User: The target is a TPR repeat protein (COG0457) from Caloramator.

Target sequence: MDEKIVKLISDKKLNEAKVLAMKTYFLNKKKYYYYLGLCYCAEGKYSEAIEKFLKAEKLGLKHYLLYYNLGTAYIEINKLDNAKECLKKSIELNNNYNNSFLNLAYIYIKEKNLKAAYRIIKSVSCFNDVPLLYEIEENIYKELIK

Starting binder: MKELIDLLFEVFSEVFEEKRDEDNEDSIRELLGFFFVMLLIVGRTDDEEEAVRKIIRFLEDGEDDVKDFAEAFKDFSEEEKQRFIKRLRELR

All structures and binding effects discussed here are predicted by computation, not measured experimentally.

What happens with Asp23 to Gly, in a loop of the binder?

Reply: Predicted affinity decreases sharply. Asp23 has no stable contact with the target, yet with glycine the binder cannot be placed reliably. Glycine may loosen a loop that positions the helices. The starting design remains the running best.

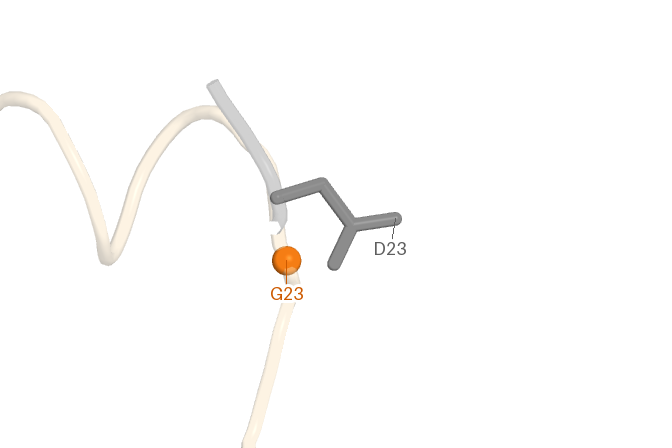
Binder Asp23 to Gly, overlaid on the earlier pose, with the old side chain gray and the new orange; target residues, otherwise blue, are too distant to appear. Throughout, dashed lines are the polar contacts of just the one model drawn; the discussion ignores those that don't recur across predictions.

User: What about Glu49 to Asp, in helix 3?

Reply: Predicted affinity increases. Glu49 sits near the target's Glu43, a like charge, whereas the shorter aspartate hydrogen-bonds to target Asn15. Trading repulsion for a polar contact plausibly helps, and binder Glu10 also gains a salt bridge to target Lys4. This variant becomes the running best.

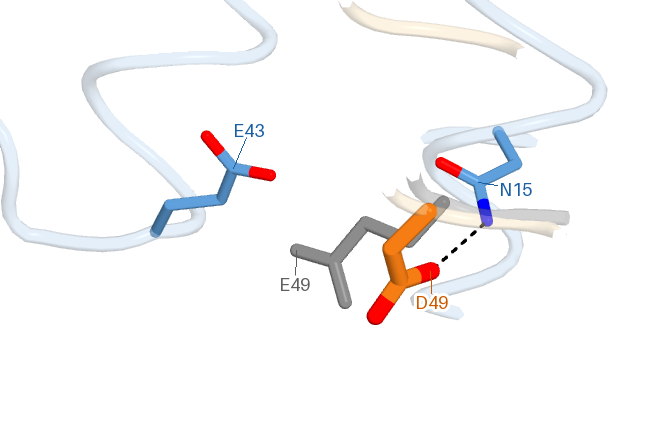
Binder Glu49 to Asp, with target Asn15 and Glu43.

User: And Val37 to Leu in helix 2, with Arg53 to Glu and Val66 to Ile in helix 3?

Reply: There is a large decrease in predicted affinity. None of the original residues engages the target steadily, and of the replacements only Glu53 does, forming a salt bridge to Lys18 and a hydrogen bond to Tyr40, which it rests against. It also approaches the target's negative Glu43. Elsewhere, binder Glu48 gains a hydrogen bond to target Asn15, while binder Glu10, Val11 and Lys19 lose contacts. This variant alone cannot show which mutation is responsible.

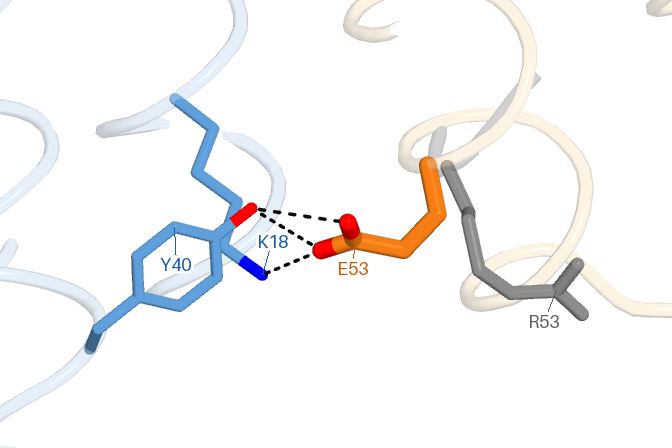
Binder Arg53 to Glu, with target Lys18 and Tyr40.

User: What does Arg53 to Glu do by itself?

Reply: Predicted affinity again decreases steeply, so this mutation is enough to do the damage. Glu53 still bonds to target Lys18 and Tyr40, near Glu43, but the binder shifts. Its Glu10 loses target Lys4, and its Val11 and Met38 leave target Met22. The new bonds may come at the expense of the wider fit.

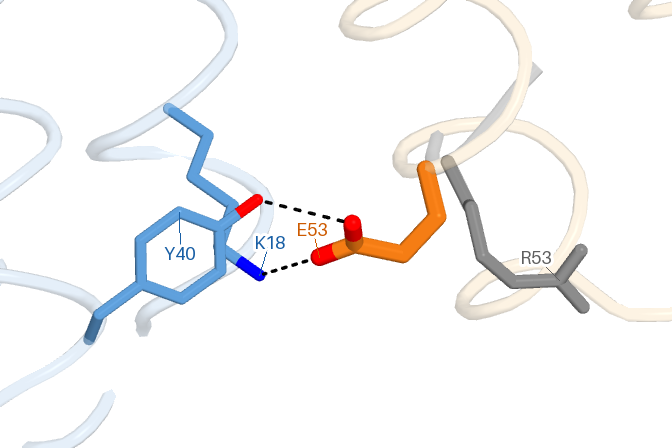
Binder Arg53 to Glu alone, beside target Lys18 and Tyr40.

User: How about Phe34 to Leu in helix 2, plus Glu48 to Val and Ile56 to Thr in helix 3?

Reply: Together they decrease predicted affinity. Leu34 still meets target Phe26, and position 48 only grazes target Asn15 either way. Ile56 lies against target Lys18 and Leu36, but the smaller, more polar threonine keeps only Leu36. That could be the cost, though no mutation is isolated and contacts are both gained and lost elsewhere.

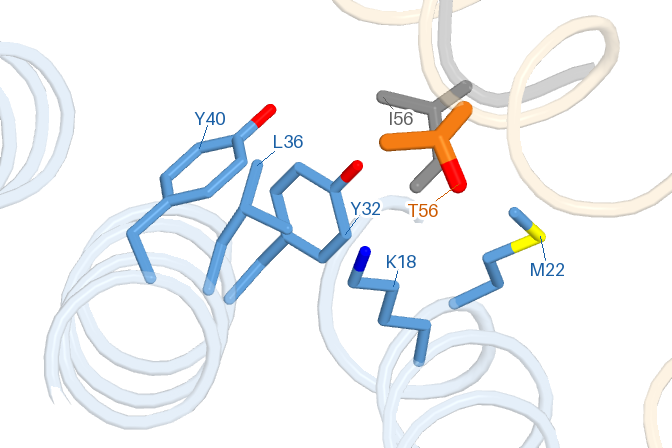
Binder Ile56 to Thr, among target Lys18, Met22, Tyr32, Leu36 and Tyr40.

User: What about Lys19 to Phe in helix 1, with Phe36 to Val and Val42 to Met in helix 2?

Reply: This combination increases predicted affinity. Lys19 leans on target Phe26 and hydrogen-bonds to its backbone, while Phe19 merely brushes target Phe26 and Leu27. Positions 36 and 42 have no lasting target contact before or after. Binder Leu4 moves from target Val19 to Asn15 and Glu16, and binder Val11 loses target Val19 and Met22. These contacts don't readily explain the gain, and no single mutation can take the credit. All three join Asp49 in the running best.

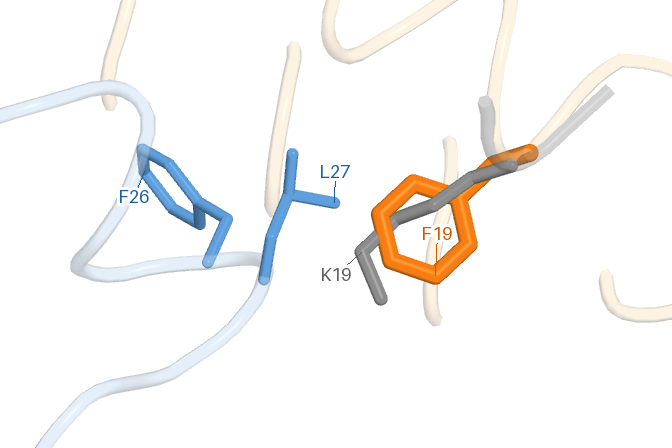
Binder Lys19 to Phe, with target Phe26 and Leu27.

User: And Glu48 to Pro, in helix 3?

Reply: Predicted affinity decreases. Both residues only skim target Asn15, so the contacts offer no explanation. Proline restricts the backbone and might disturb the helix next to binder Asp49.

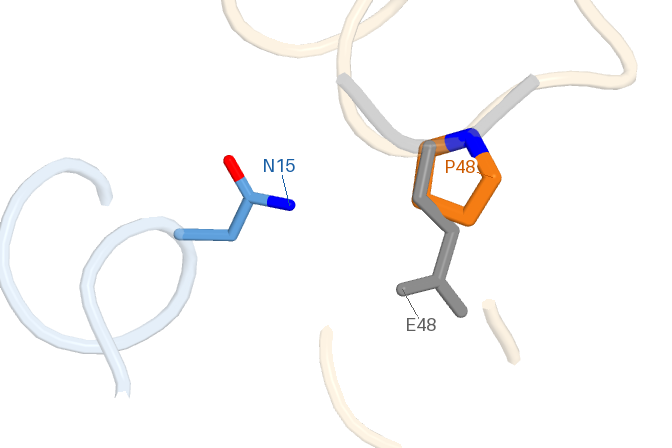
Binder Glu48 to Pro, with target Asn15.

User: What if Arg53 to Glu comes with Asp64 to Glu and Asp65 to Glu, all in helix 3?

Reply: Predicted affinity is about unchanged. Unlike arginine, Glu53 engages target Lys18 and Tyr40, though again close to Glu43. Positions 64 and 65 stay out of the interface with either acid. Attraction and repulsion may roughly cancel here, and the mutations are not carried forward.

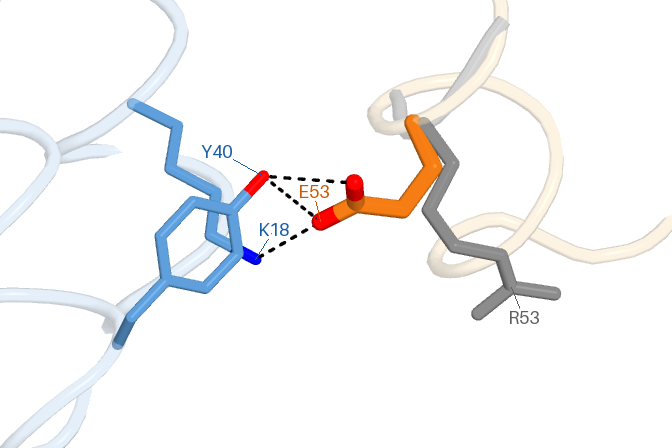
Binder Arg53 to Glu, near target Lys18 and Tyr40.

User: What does Gln82 to Glu do, in helix 4?

Reply: It leaves predicted affinity essentially level. Neither residue contacts the target consistently, so the added charge is probably too remote to matter. The running best keeps Gln82.

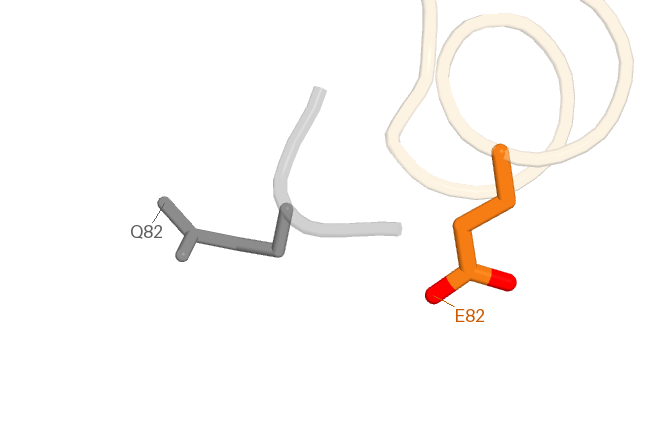
Binder Gln82 to Glu, with the old binder overlaid on the new pose and no target residue near enough to draw.

User: And Val52 to Ala, in helix 3?

Reply: Predicted affinity decreases greatly. Val52 nestles against target Asn15 and Lys18, and the alanine variant has no dependable bound arrangement. A lone methyl group probably cannot fill the space that branched valine occupies.

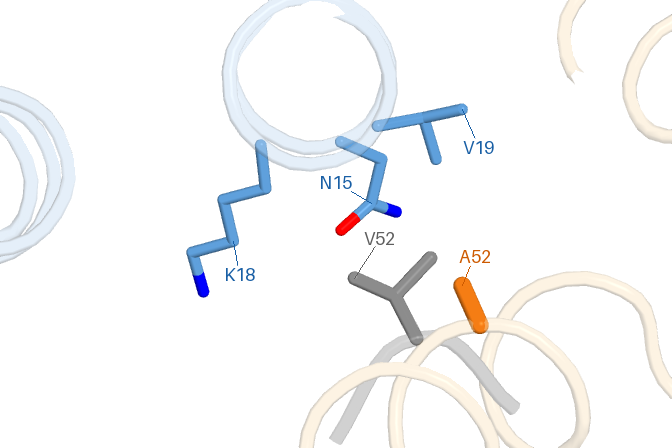
Binder Val52 to Ala, with target Asn15, Lys18 and Val19.

User: How does Glu60 to Asn fare, further along that helix?

Reply: It brings a large decrease in predicted affinity. Glu60 lies against target Tyr32 and Tyr33, hydrogen-bonds to Tyr32 and forms a salt bridge with Lys52. With asparagine, the binder's placement becomes uncertain. The shorter, neutral side chain presumably lacks the reach and charge that suit this patch.

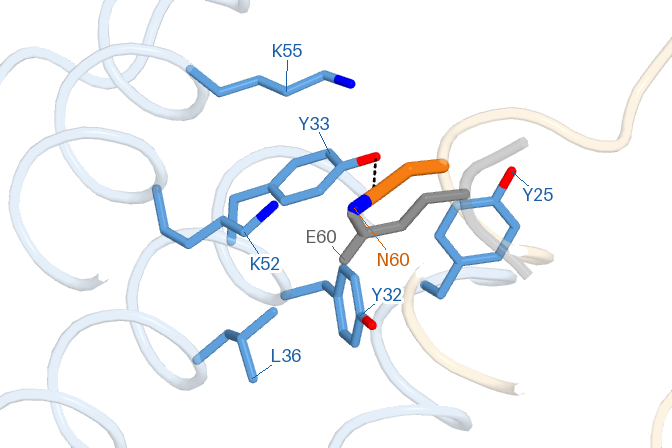
Binder Glu60 to Asn, with target residues including Tyr32, Tyr33 and Lys52.

User: What about Ile55 to Met, also in helix 3?

Reply: Predicted affinity holds about steady. Both side chains rest on target Met22, suggesting that another hydrophobic residue of similar size can do the same job. The running best retains Ile55.

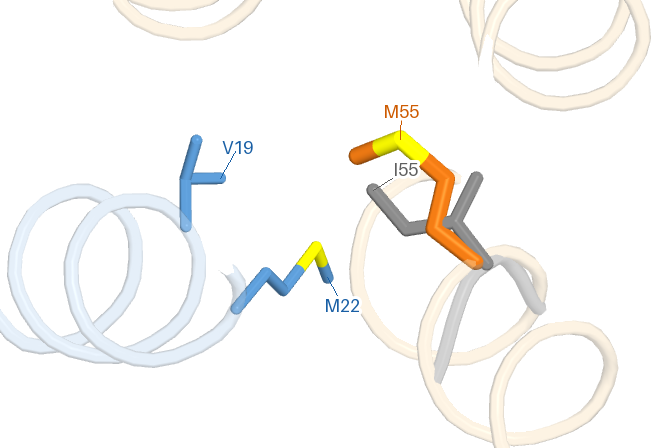
Binder Ile55 to Met, with target Val19 and Met22.

User: And Arg53 to Glu alone, on the current running best?

Reply: There is little change in predicted affinity, so Arg53 stays. Glutamate again adds bonds to target Lys18 and Tyr40 while nearing Glu43. The same mutation is very costly before binder Phe19, Val36 and Met42 are present, so its effect appears to depend on the surrounding design. In neither setting does the extra salt bridge yield a gain.

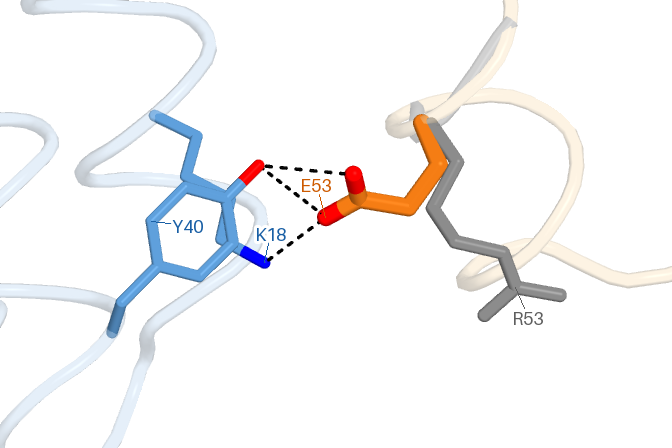
Binder Arg53 to Glu, shown with target Lys18 and Tyr40.

User: What happens with Gly33 to Val, in helix 2?

Reply: Predicted affinity hardly moves. Neither residue has a persistent partner on the target, and the binder seems to accommodate the added bulk. The mutation is not kept.

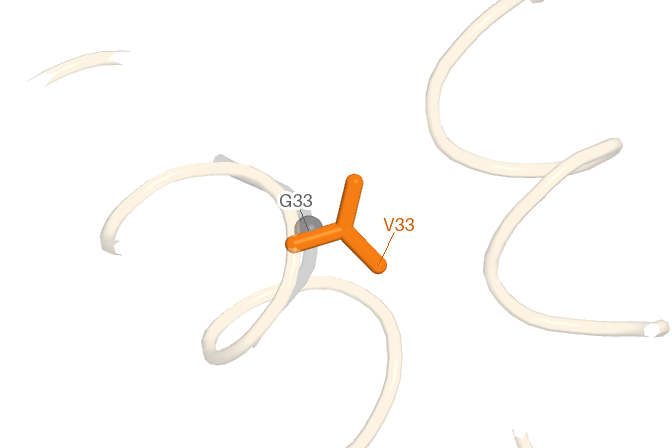
Binder Gly33 to Val, with no target residue close enough to show.

User: How about Glu48 to Gln, Asp49 to Glu and Glu60 to Leu, together in helix 3?

Reply: Predicted affinity decreases sharply, and no reliable complex emerges. Glu48 has only a glancing contact to lose, but Asp49 hydrogen-bonds to target Asn15, and leucine cannot reproduce Glu60's polar bonds to target Tyr32 and Lys52. The earlier single mutations make positions 49 and 60 likely contributors, though their shares cannot be separated.

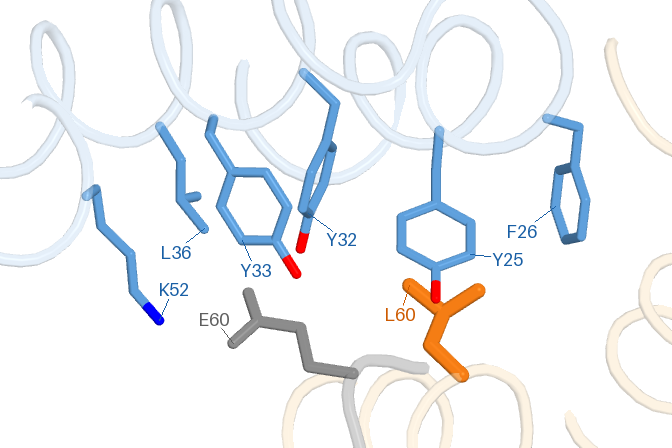
Binder Glu60 to Leu, overlaid on the earlier pose, with target residues including Tyr32, Tyr33 and Lys52.

User: And Glu10 to Asp, in helix 1?

Reply: Predicted affinity stays much the same. In the running best, Glu10 only just reaches target Lys4, and the shorter aspartate makes no regular contact. That marginal interaction seems to contribute little. Glu10 is retained.

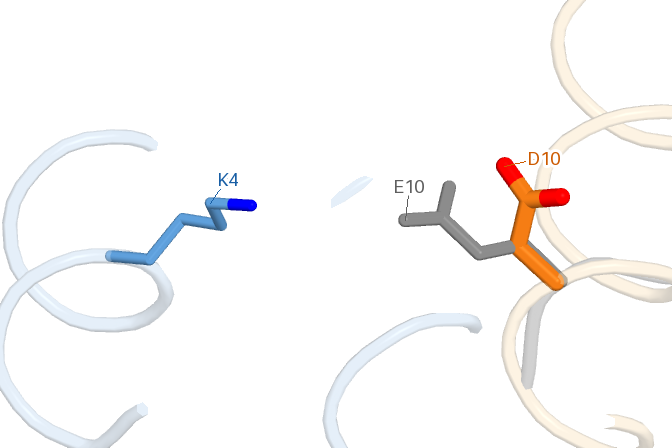
Binder Glu10 to Asp, with target Lys4.

User: What does Ile55 to Arg do, in helix 3?

Reply: The result is a steep decrease in predicted affinity. Isoleucine sits against target Met22, whereas the arginine variant cannot be positioned with confidence. Since methionine is tolerated, the likely problem is forcing a long, charged side chain into a hydrophobic contact.

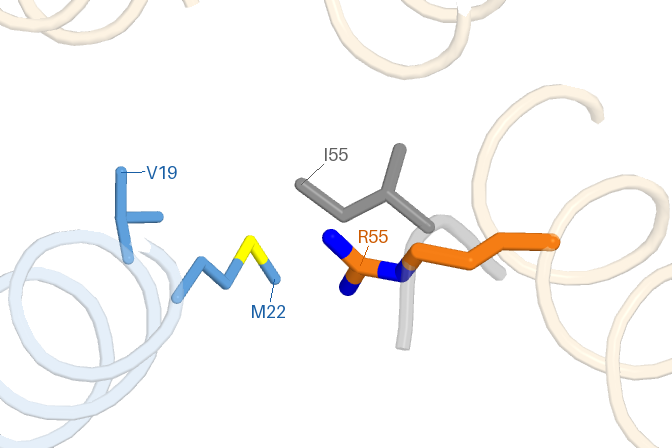
Binder Ile55 to Arg, overlaid on the earlier pose, with target Val19 and Met22.

User: Which design is best overall?

Reply: The one carrying Glu49 to Asp, Lys19 to Phe, Phe36 to Val and Val42 to Met. Its predicted affinity is far higher than the starting binder's, and its interface is modelled with confidence.

Final binder: MKELIDLLFEVFSEVFEEFRDEDNEDSIRELLGFFVVMLLIMGRTDDEDEAVRKIIRFLEDGEDDVKDFAEAFKDFSEEEKQRFIKRLRELR

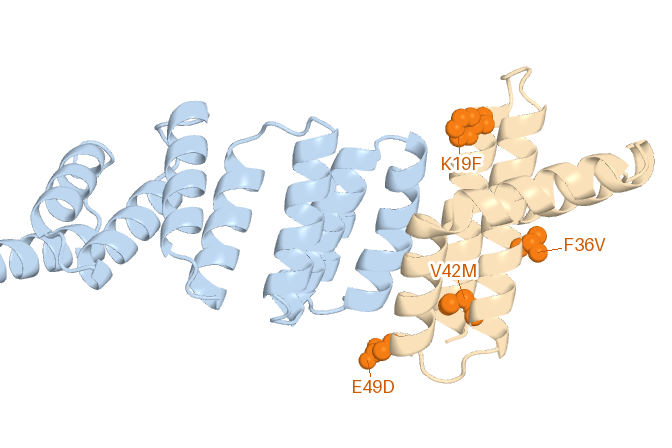
The final complex, with the target pale blue, the binder pale orange and side chains that differ from the start as orange spheres.

User: What does this target want from a binder?

Reply: The predictions favor a hydrophobic face over target Val19, Leu20, Met22 and Phe26, bordered by well-matched polar groups. Binder helix 1 supplies Leu7, Leu8, Val11, Phe12 and Val15, with Glu14 pairing with target Lys23. Helix 2 adds Leu31, Phe34 and Met38, and Leu59 of helix 3 lies among target Met22, Tyr25, Phe26 and Tyr32. These roles rest on modelled contacts alone, since no variant changes those positions.

The clearest evidence concerns binder helix 3. There the predictions favor valine's bulk at 52, a hydrophobic isoleucine or methionine at 55 and, less certainly, isoleucine at 56. Acids of suitable length flank them: a short aspartate at 49 for target Asn15, and a longer glutamate at 60 for target Tyr32 and Lys52. Binder Phe19, Val36 and Met42 are favored as a group, despite little direct contact.

The predictions disfavor shrinking binder Val52, putting arginine at 55, removing the charge at 60, and introducing glycine at 23 or proline at 48. Glutamate at 53 is neutral at best, so a new salt bridge needs weighing against nearby like charges and the fit of the whole interface.